# Tuning a minibinder against a Chryseobacterium DUF4136 protein

The starting design is an 85-residue helical minibinder that sits against a DUF4136 domain-containing protein from Chryseobacterium. All structures and binding effects described here are computed, not measured.

Target sequence: MKKTLFLFLIILSSCLTAQRVKVISGDYNFLKDQKFIKVVFKFEGVTFTKKKISEVQYVANRMGEIEKRSGKEEAEKWKNDWEYSKAKTFQDKFLASWNKNTDIKAATNFEMTKYTLIMEPTWVSQGIFGGIGSIPAEMNSKMSFVETDNPDNILMVVEGIKATGDNVIGIPNNNDRIAECYAKTSKMLALKVDHYTKK

Starting design: MITEEEFIFKAQVLLIRYYKAKYNTDDKELQKKLWKEYLELAKEYSKIVGMNIKVVELASDIIEEAANSVYHGSYSEEYKEYLNQ

In silico complex, binder last:
């Protein structure tokens, strides 16, 4: 039994550690002369958990669980934190990680960059951390580099695959775990950008 | 021995105290003590009901709610009395 459980955990761990970025089309060459990139974050059509439920259902489930346990006020506070995370925390983690890992500066408020990166998560698992056991958060994403003034002109499409959100003791919030998935996705892509754009 | 309701209540009190020690005072020794007490409670409960994913999910929800309560400075009334003791 003990050896059988150990082998099972190793197999699951191997599946969970296959995080990467994959170029679907295009290449990095168009970025070689750029110093700045605009980033647009979208959160439409994201599915959640292994059941691949919608955001509306995910939020309803989380609020319902919190309301039952701790009341309506606490459920609304969680909802406000969720909306703040989508509007600010996730994006900040992505941008900070990008700007740490490559010389091309990224921001949402750059007005006149030649190219725009459109960042779209496609699937999220919020993870769990109970102290007695844990499952890291995980995210898949689609990232498209387009011409800022002609977004139908797509230069490169990259998939973020199985980016994990590391969980440390005492950081319990599923939104912070998801934010770490954004940081990981950004790091993986920014390191590739840096590699292929340095002279 | 302990019921689910008793587990939730006791774990919430321990974890609210833990996150107060973490966020409000940065008292590392108290943090370590309270975290250990929470783990012992959670392990005891998991032995009673059997370790499974639902127990870990419940524990995760309790942790998240306790941390959020401290972070926002807002507690349900049933916990406030025990936190000021």

Binder helices 2 and 3 cradle the target loop from I128 to G133, with binder Y38 and S60 hydrogen bonding to its backbone. On helix 3, binder D61, E64 and E65 form an acidic patch opposite target R62 and R69. Binder Y19 and A67 rest against target P172, while binder S74 hydrogen bonds to target E74 and K77.

Every mutation is in the binder. Each variant is built on and compared with the baseline, the best design so far.

## 1. E64D

Q: What does E64D do in helix 3?

A: The modelled interaction stays about as strong, so the baseline stands. The shorter acid trades a salt bridge with target R62 for one with R177 and hydrogen bonds to the target N174 backbone, which may compensate.

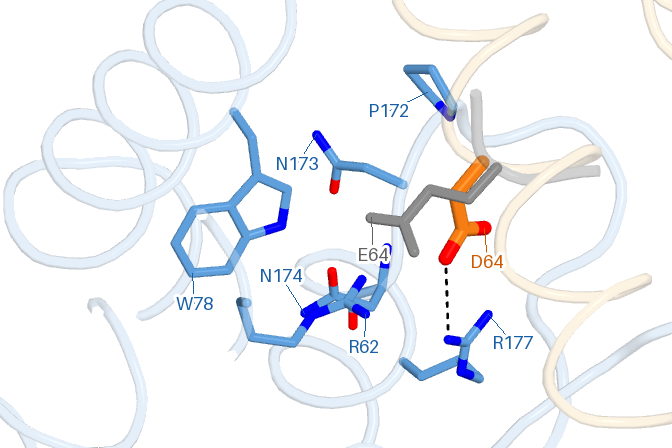
E64D, with the old side chain gray, the new one orange and target residues, including R62, N174 and R177, blue. These views use one predicted model apiece and draw its polar contacts as dashes; the text follows the consensus of the predictions, so the two can differ.

## 2. K43W, V56L and E64A

Q: How do K43W in helix 2 and V56L and E64A in helix 3 fare together?

A: They are predicted to boost binding, and all three enter the baseline. Binder W43 lies against target I132, which lysine only grazed, and L56 reaches I132 while keeping target I128 and G133. Binder A64 gives up the salt bridge to target R62. Extra hydrophobic packing may outweigh that loss, though no mutation is tested alone here.

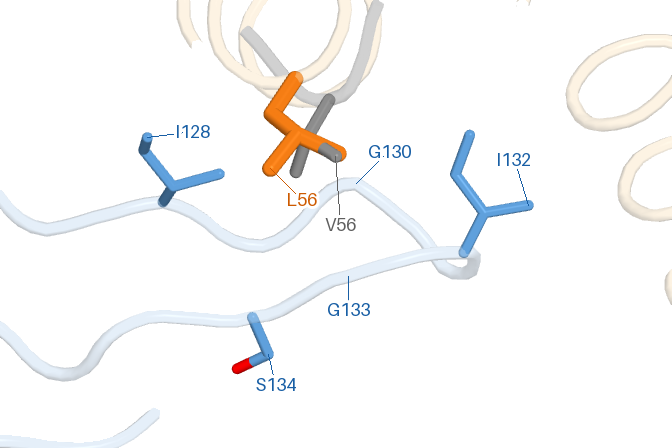
V56L beside target I128, I132 and G133.

## 3. Y38N and I63L

Q: What follows from pairing Y38N with I63L?

A: The variant is far inferior by the score. In the baseline, binder Y38 in helix 2 hydrogen bonds to the target G130 backbone, and binder I63 in helix 3 fits against target F129, G130 and P172. Asparagine may be too short, or leucine the wrong shape, but the variant cannot be placed reliably enough to tell.

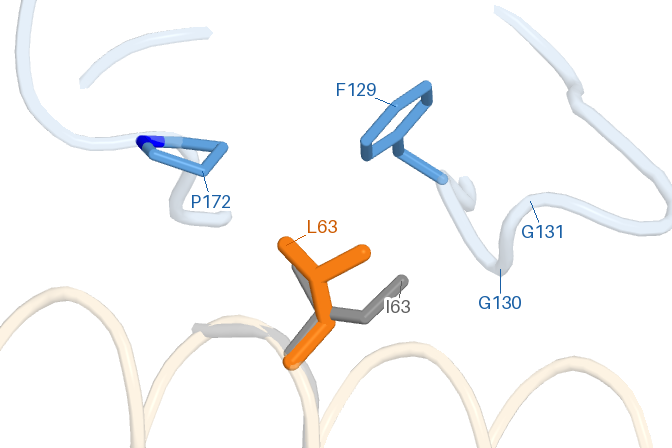
I63L near target F129, G130 and P172, with the variant overlaid on the earlier design's pose.

## 4. S46A and S74L

Q: What happens with S46A and S74L?

A: Predicted binding is essentially unchanged, and neither is kept. Binder position 46, in helix 2, only brushes target I132 either way. In the loop after helix 3, leucine replaces a hydrogen bond to target K77 with a faint contact, suggesting that this bond is dispensable here.

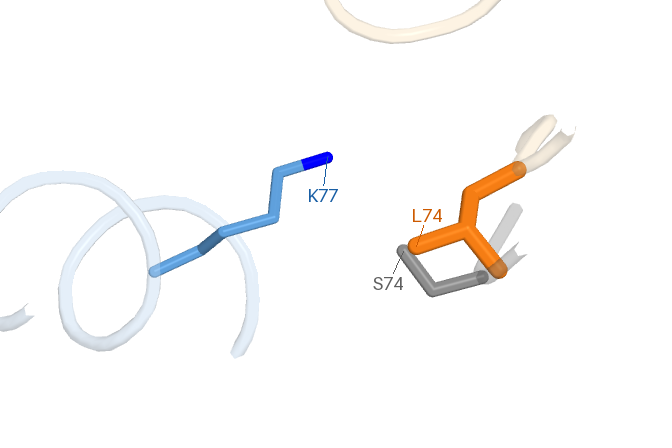
S74L next to target K77.

## 5. W43Y, I62E and N68Y

Q: How does the design respond to W43Y, I62E and N68Y?

A: It is far less likely to bind, by the model, and its position on the target becomes uncertain. Baseline W43 leans on target I132, while binder I62 and N68 in helix 3 merely skim target R69 and I171, respectively. These contacts do not explain so large a drop.

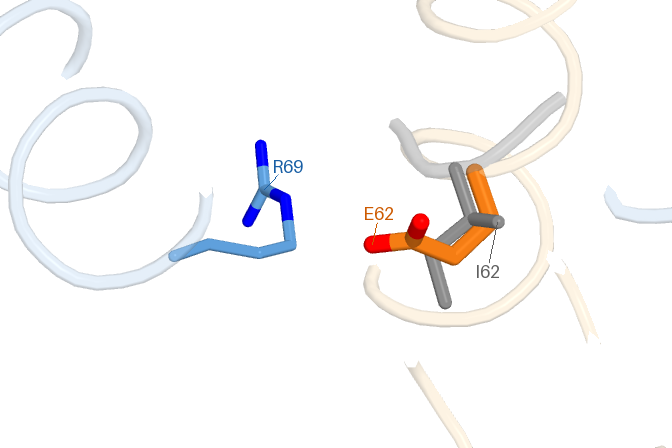
I62E and target R69, with the variant superimposed on the earlier design's pose.

## 6. L39K

Q: What is the effect of L39K in helix 2?

A: The variant is about level by the score and is set aside. Lysine keeps leucine's contact with target G131 and also reaches I132, so the hydrocarbon part of its side chain probably does similar work.

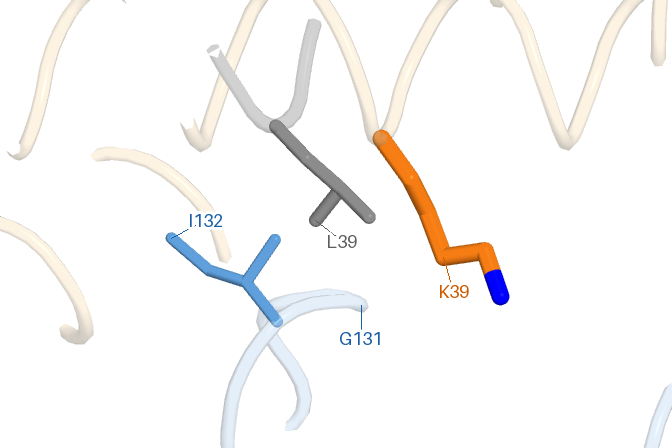
L39K alongside target G131 and I132.

## 7. A67S and S69M

Q: What do A67S and S69M do in helix 3?

A: The modelled interaction gets stronger, making this the baseline. Binder S67 stays against target P172, and M69 reaches target E74 from a position that had no steady contact. Elsewhere, binder L58 and E65 gain packing with target R69 and I66, respectively, and binder H72 hydrogen bonds to target D81. The broader interface plausibly helps, but the credit belongs to the pair.

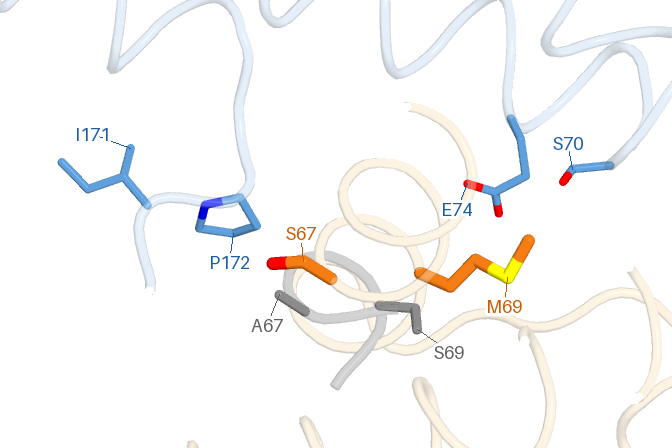
A67S and S69M with target S70, E74, I171 and P172.

## 8. S74N

Q: How does S74N fare in the loop after helix 3?

A: It is predicted to diminish binding sharply. Serine hydrogen bonds to target E74 and K77, whereas asparagine bonds to target E73 and rests against K77. Binder H72 also loses its bond to target D81. Since leucine is tolerated here in variant 4, on an earlier baseline, this local rearrangement may matter more than the loss of serine itself.

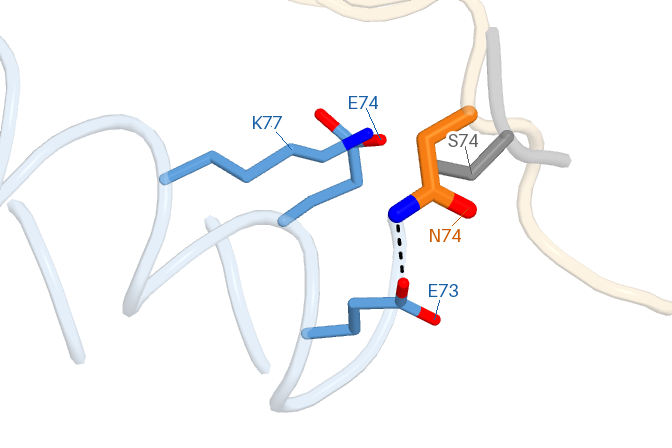
S74N among target E73, E74 and K77.

## 9. A42Q

Q: What comes of A42Q in helix 2?

A: The variant is inferior by the score. Glutamine keeps alanine's contact with target I132 and hydrogen bonds to the target G130 backbone. However, binder Y38 loses its own bond there, and binder M51 and L56 lose packing with target I132 and I128, respectively. The larger side chain appears to crowd its neighbors.

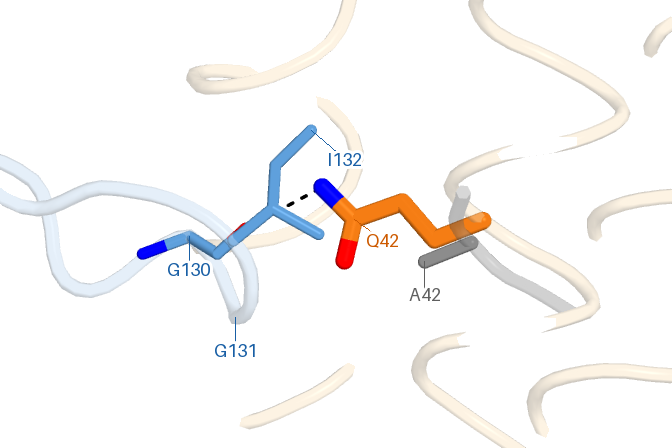
A42Q beside target G130, G131 and I132.

## 10. S46D, I53V and D61T

Q: What if S46D, I53V and D61T are combined?

A: The modelled interaction gets much weaker, with no dependable bound arrangement. Baseline D61 forms salt bridges with target R62 and R69, which threonine cannot make. I53V trims a side chain lying on target I128, and S46D puts a charge near hydrophobic target I132. Any of these could contribute.

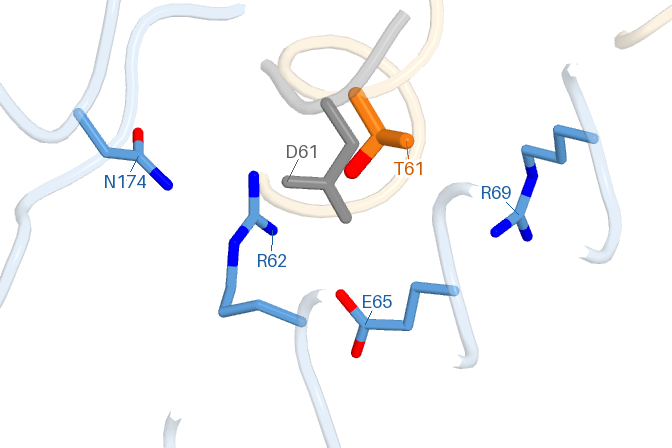
D61T with target R62, E65 and R69.

## 11. A64E

Q: What does A64E, a return to the starting residue, do?

A: It is predicted to boost binding greatly and joins the baseline. Alanine hardly reaches target P172 and N173. Glutamate nestles against both, forms a salt bridge with target R62 and hydrogen bonds to target N174, including its backbone. Binder D61 and E65 also draw closer to target R62. Glutamate's charge and reach seem well matched to this site, suggesting that variant 2 advances despite E64A.

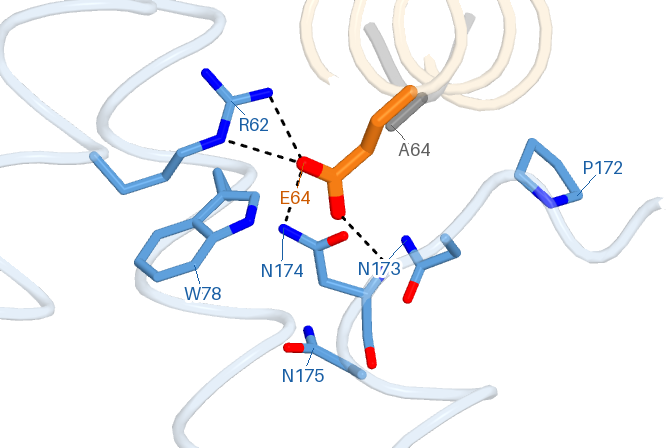
A64E amid target R62, P172, N173 and N174.

## 12. L58F and E64L

Q: How do L58F and E64L affect helix 3's role in binding?

A: By the model, the variant is far less likely to bind, and it has no trustworthy placement. Baseline L58 only grazes target R69, whereas binder E64 makes polar bonds to target R62 and N174 that leucine cannot. Their loss is a likely cause, though phenylalanine may contribute.

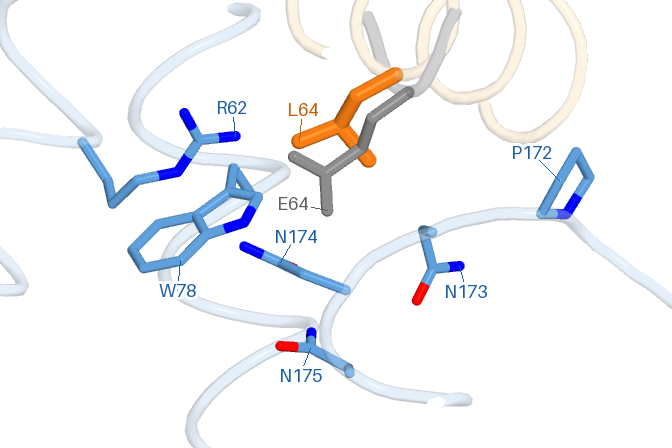
E64L near target R62, N173 and N174.

## 13. S60K, D61N and E64L

Q: What results from S60K, D61N and E64L in helix 3?

A: The variant is far inferior by the score, and how it would sit is unclear. Two acids facing the target arginines disappear. A long lysine also replaces the small serine that tucks against target I128 and bonds to the F129 backbone. Lost attraction and crowding are both plausible.

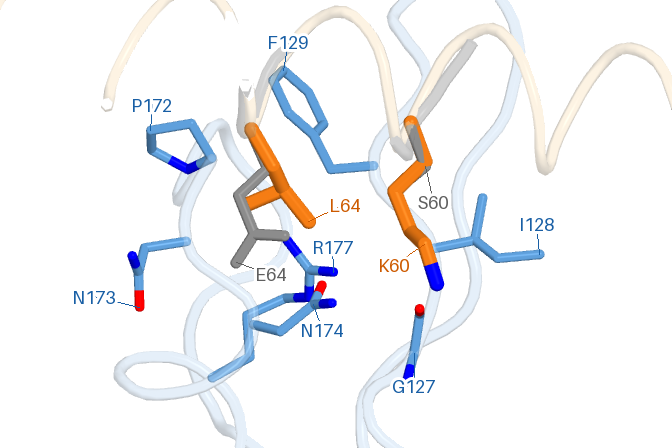
E64L and S60K near target I128, F129 and N174, with the variant laid over the earlier design's pose.

## 14. N68L

Q: What does N68L do in helix 3?

A: The design is about as likely to bind, by the model, so the baseline remains. A hydrogen bond to target N173 gives way to glancing contacts with target E74, W78, D81 and N173, while binder S74 regains its bond to target K77. The exchange seems roughly even.

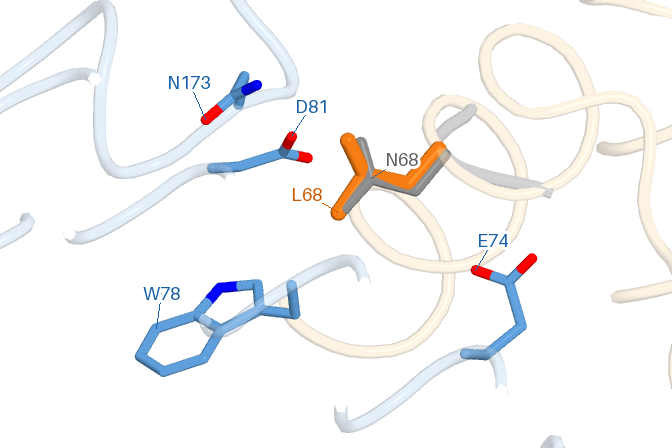
N68L with target E74, W78, D81 and N173.

## 15. D61K and E65A

Q: What happens when helix 3 carries D61K and E65A?

A: The modelled interaction gets far weaker. Both positions lose their salt bridges to target R62 and R69, although lysine forms one with the target's own E65. Binder S60 also loses its packing with target I128 and its bond to the F129 backbone. One new ion pair apparently cannot replace the acidic patch's hold on the arginines.

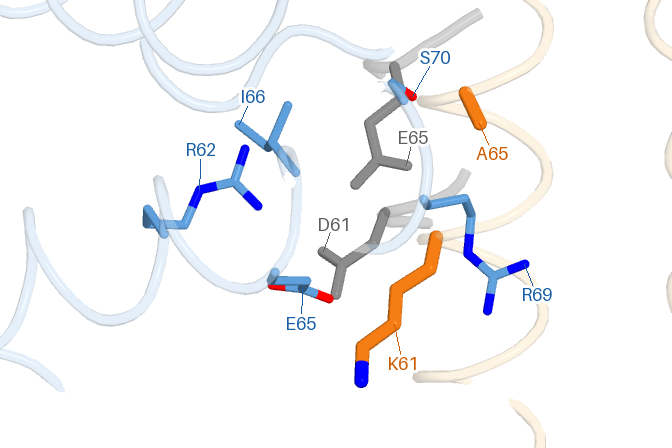
D61K and E65A opposite target R62, E65, I66 and R69.

## 16. Y23W

Q: How does Y23W fare in helix 1?

A: Predicted binding holds steady, and the mutation is not kept. Either ring makes only marginal contact with target P172, so the extra bulk probably has little to act on.

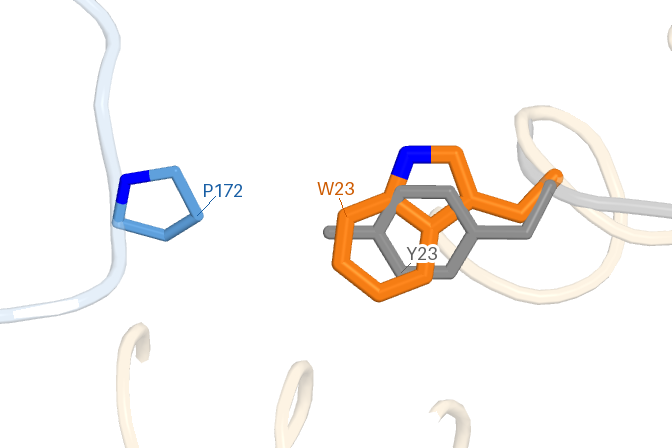
Y23W near target P172.

## What the target wants

The best design overall is variant 11, far superior to the start by the score and with a confidently predicted interface. It carries K43W, V56L, A67S and S69M, with E64 restored.

Final design: MITEEEFIFKAQVLLIRYYKAKYNTDDKELQKKLWKEYLELAWEYSKIVGMNIKVLELASDIIEEASNMVYHGSYSEEYKEYLNQ

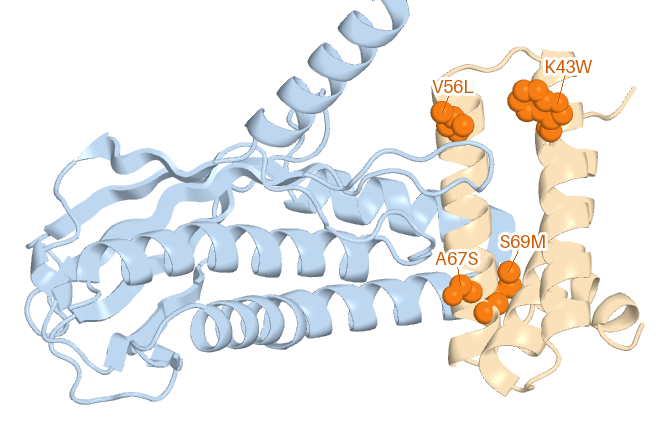
The whole final complex, with the target pale blue, the binder pale orange and side chains that differ from the start as orange spheres.

The predictions favor acids at binder positions 61, 64 and 65, facing target R62 and R69. The evidence is clearest at 64, where glutamate far outranks alanine and, in the starting design, aspartate does about as well as glutamate.

Around the target's I128–G133 loop, they favor hydrophobic packing from binder L56 and I63, small residues at 42 and 60, and hydrogen bonds from Y38 and S60 to the target backbone. Near target E74 and D81, they favor binder M69, H72 and S74. Much of this rests on contacts or combined mutations, so individual contributions remain uncertain.

Binder positions 23, 39 and 68 tolerate the single substitutions tried. The predictions argue against glutamine at 42, asparagine at 74, changing Y38 and I63 together, and stripping negative charge from helix 3's acidic patch.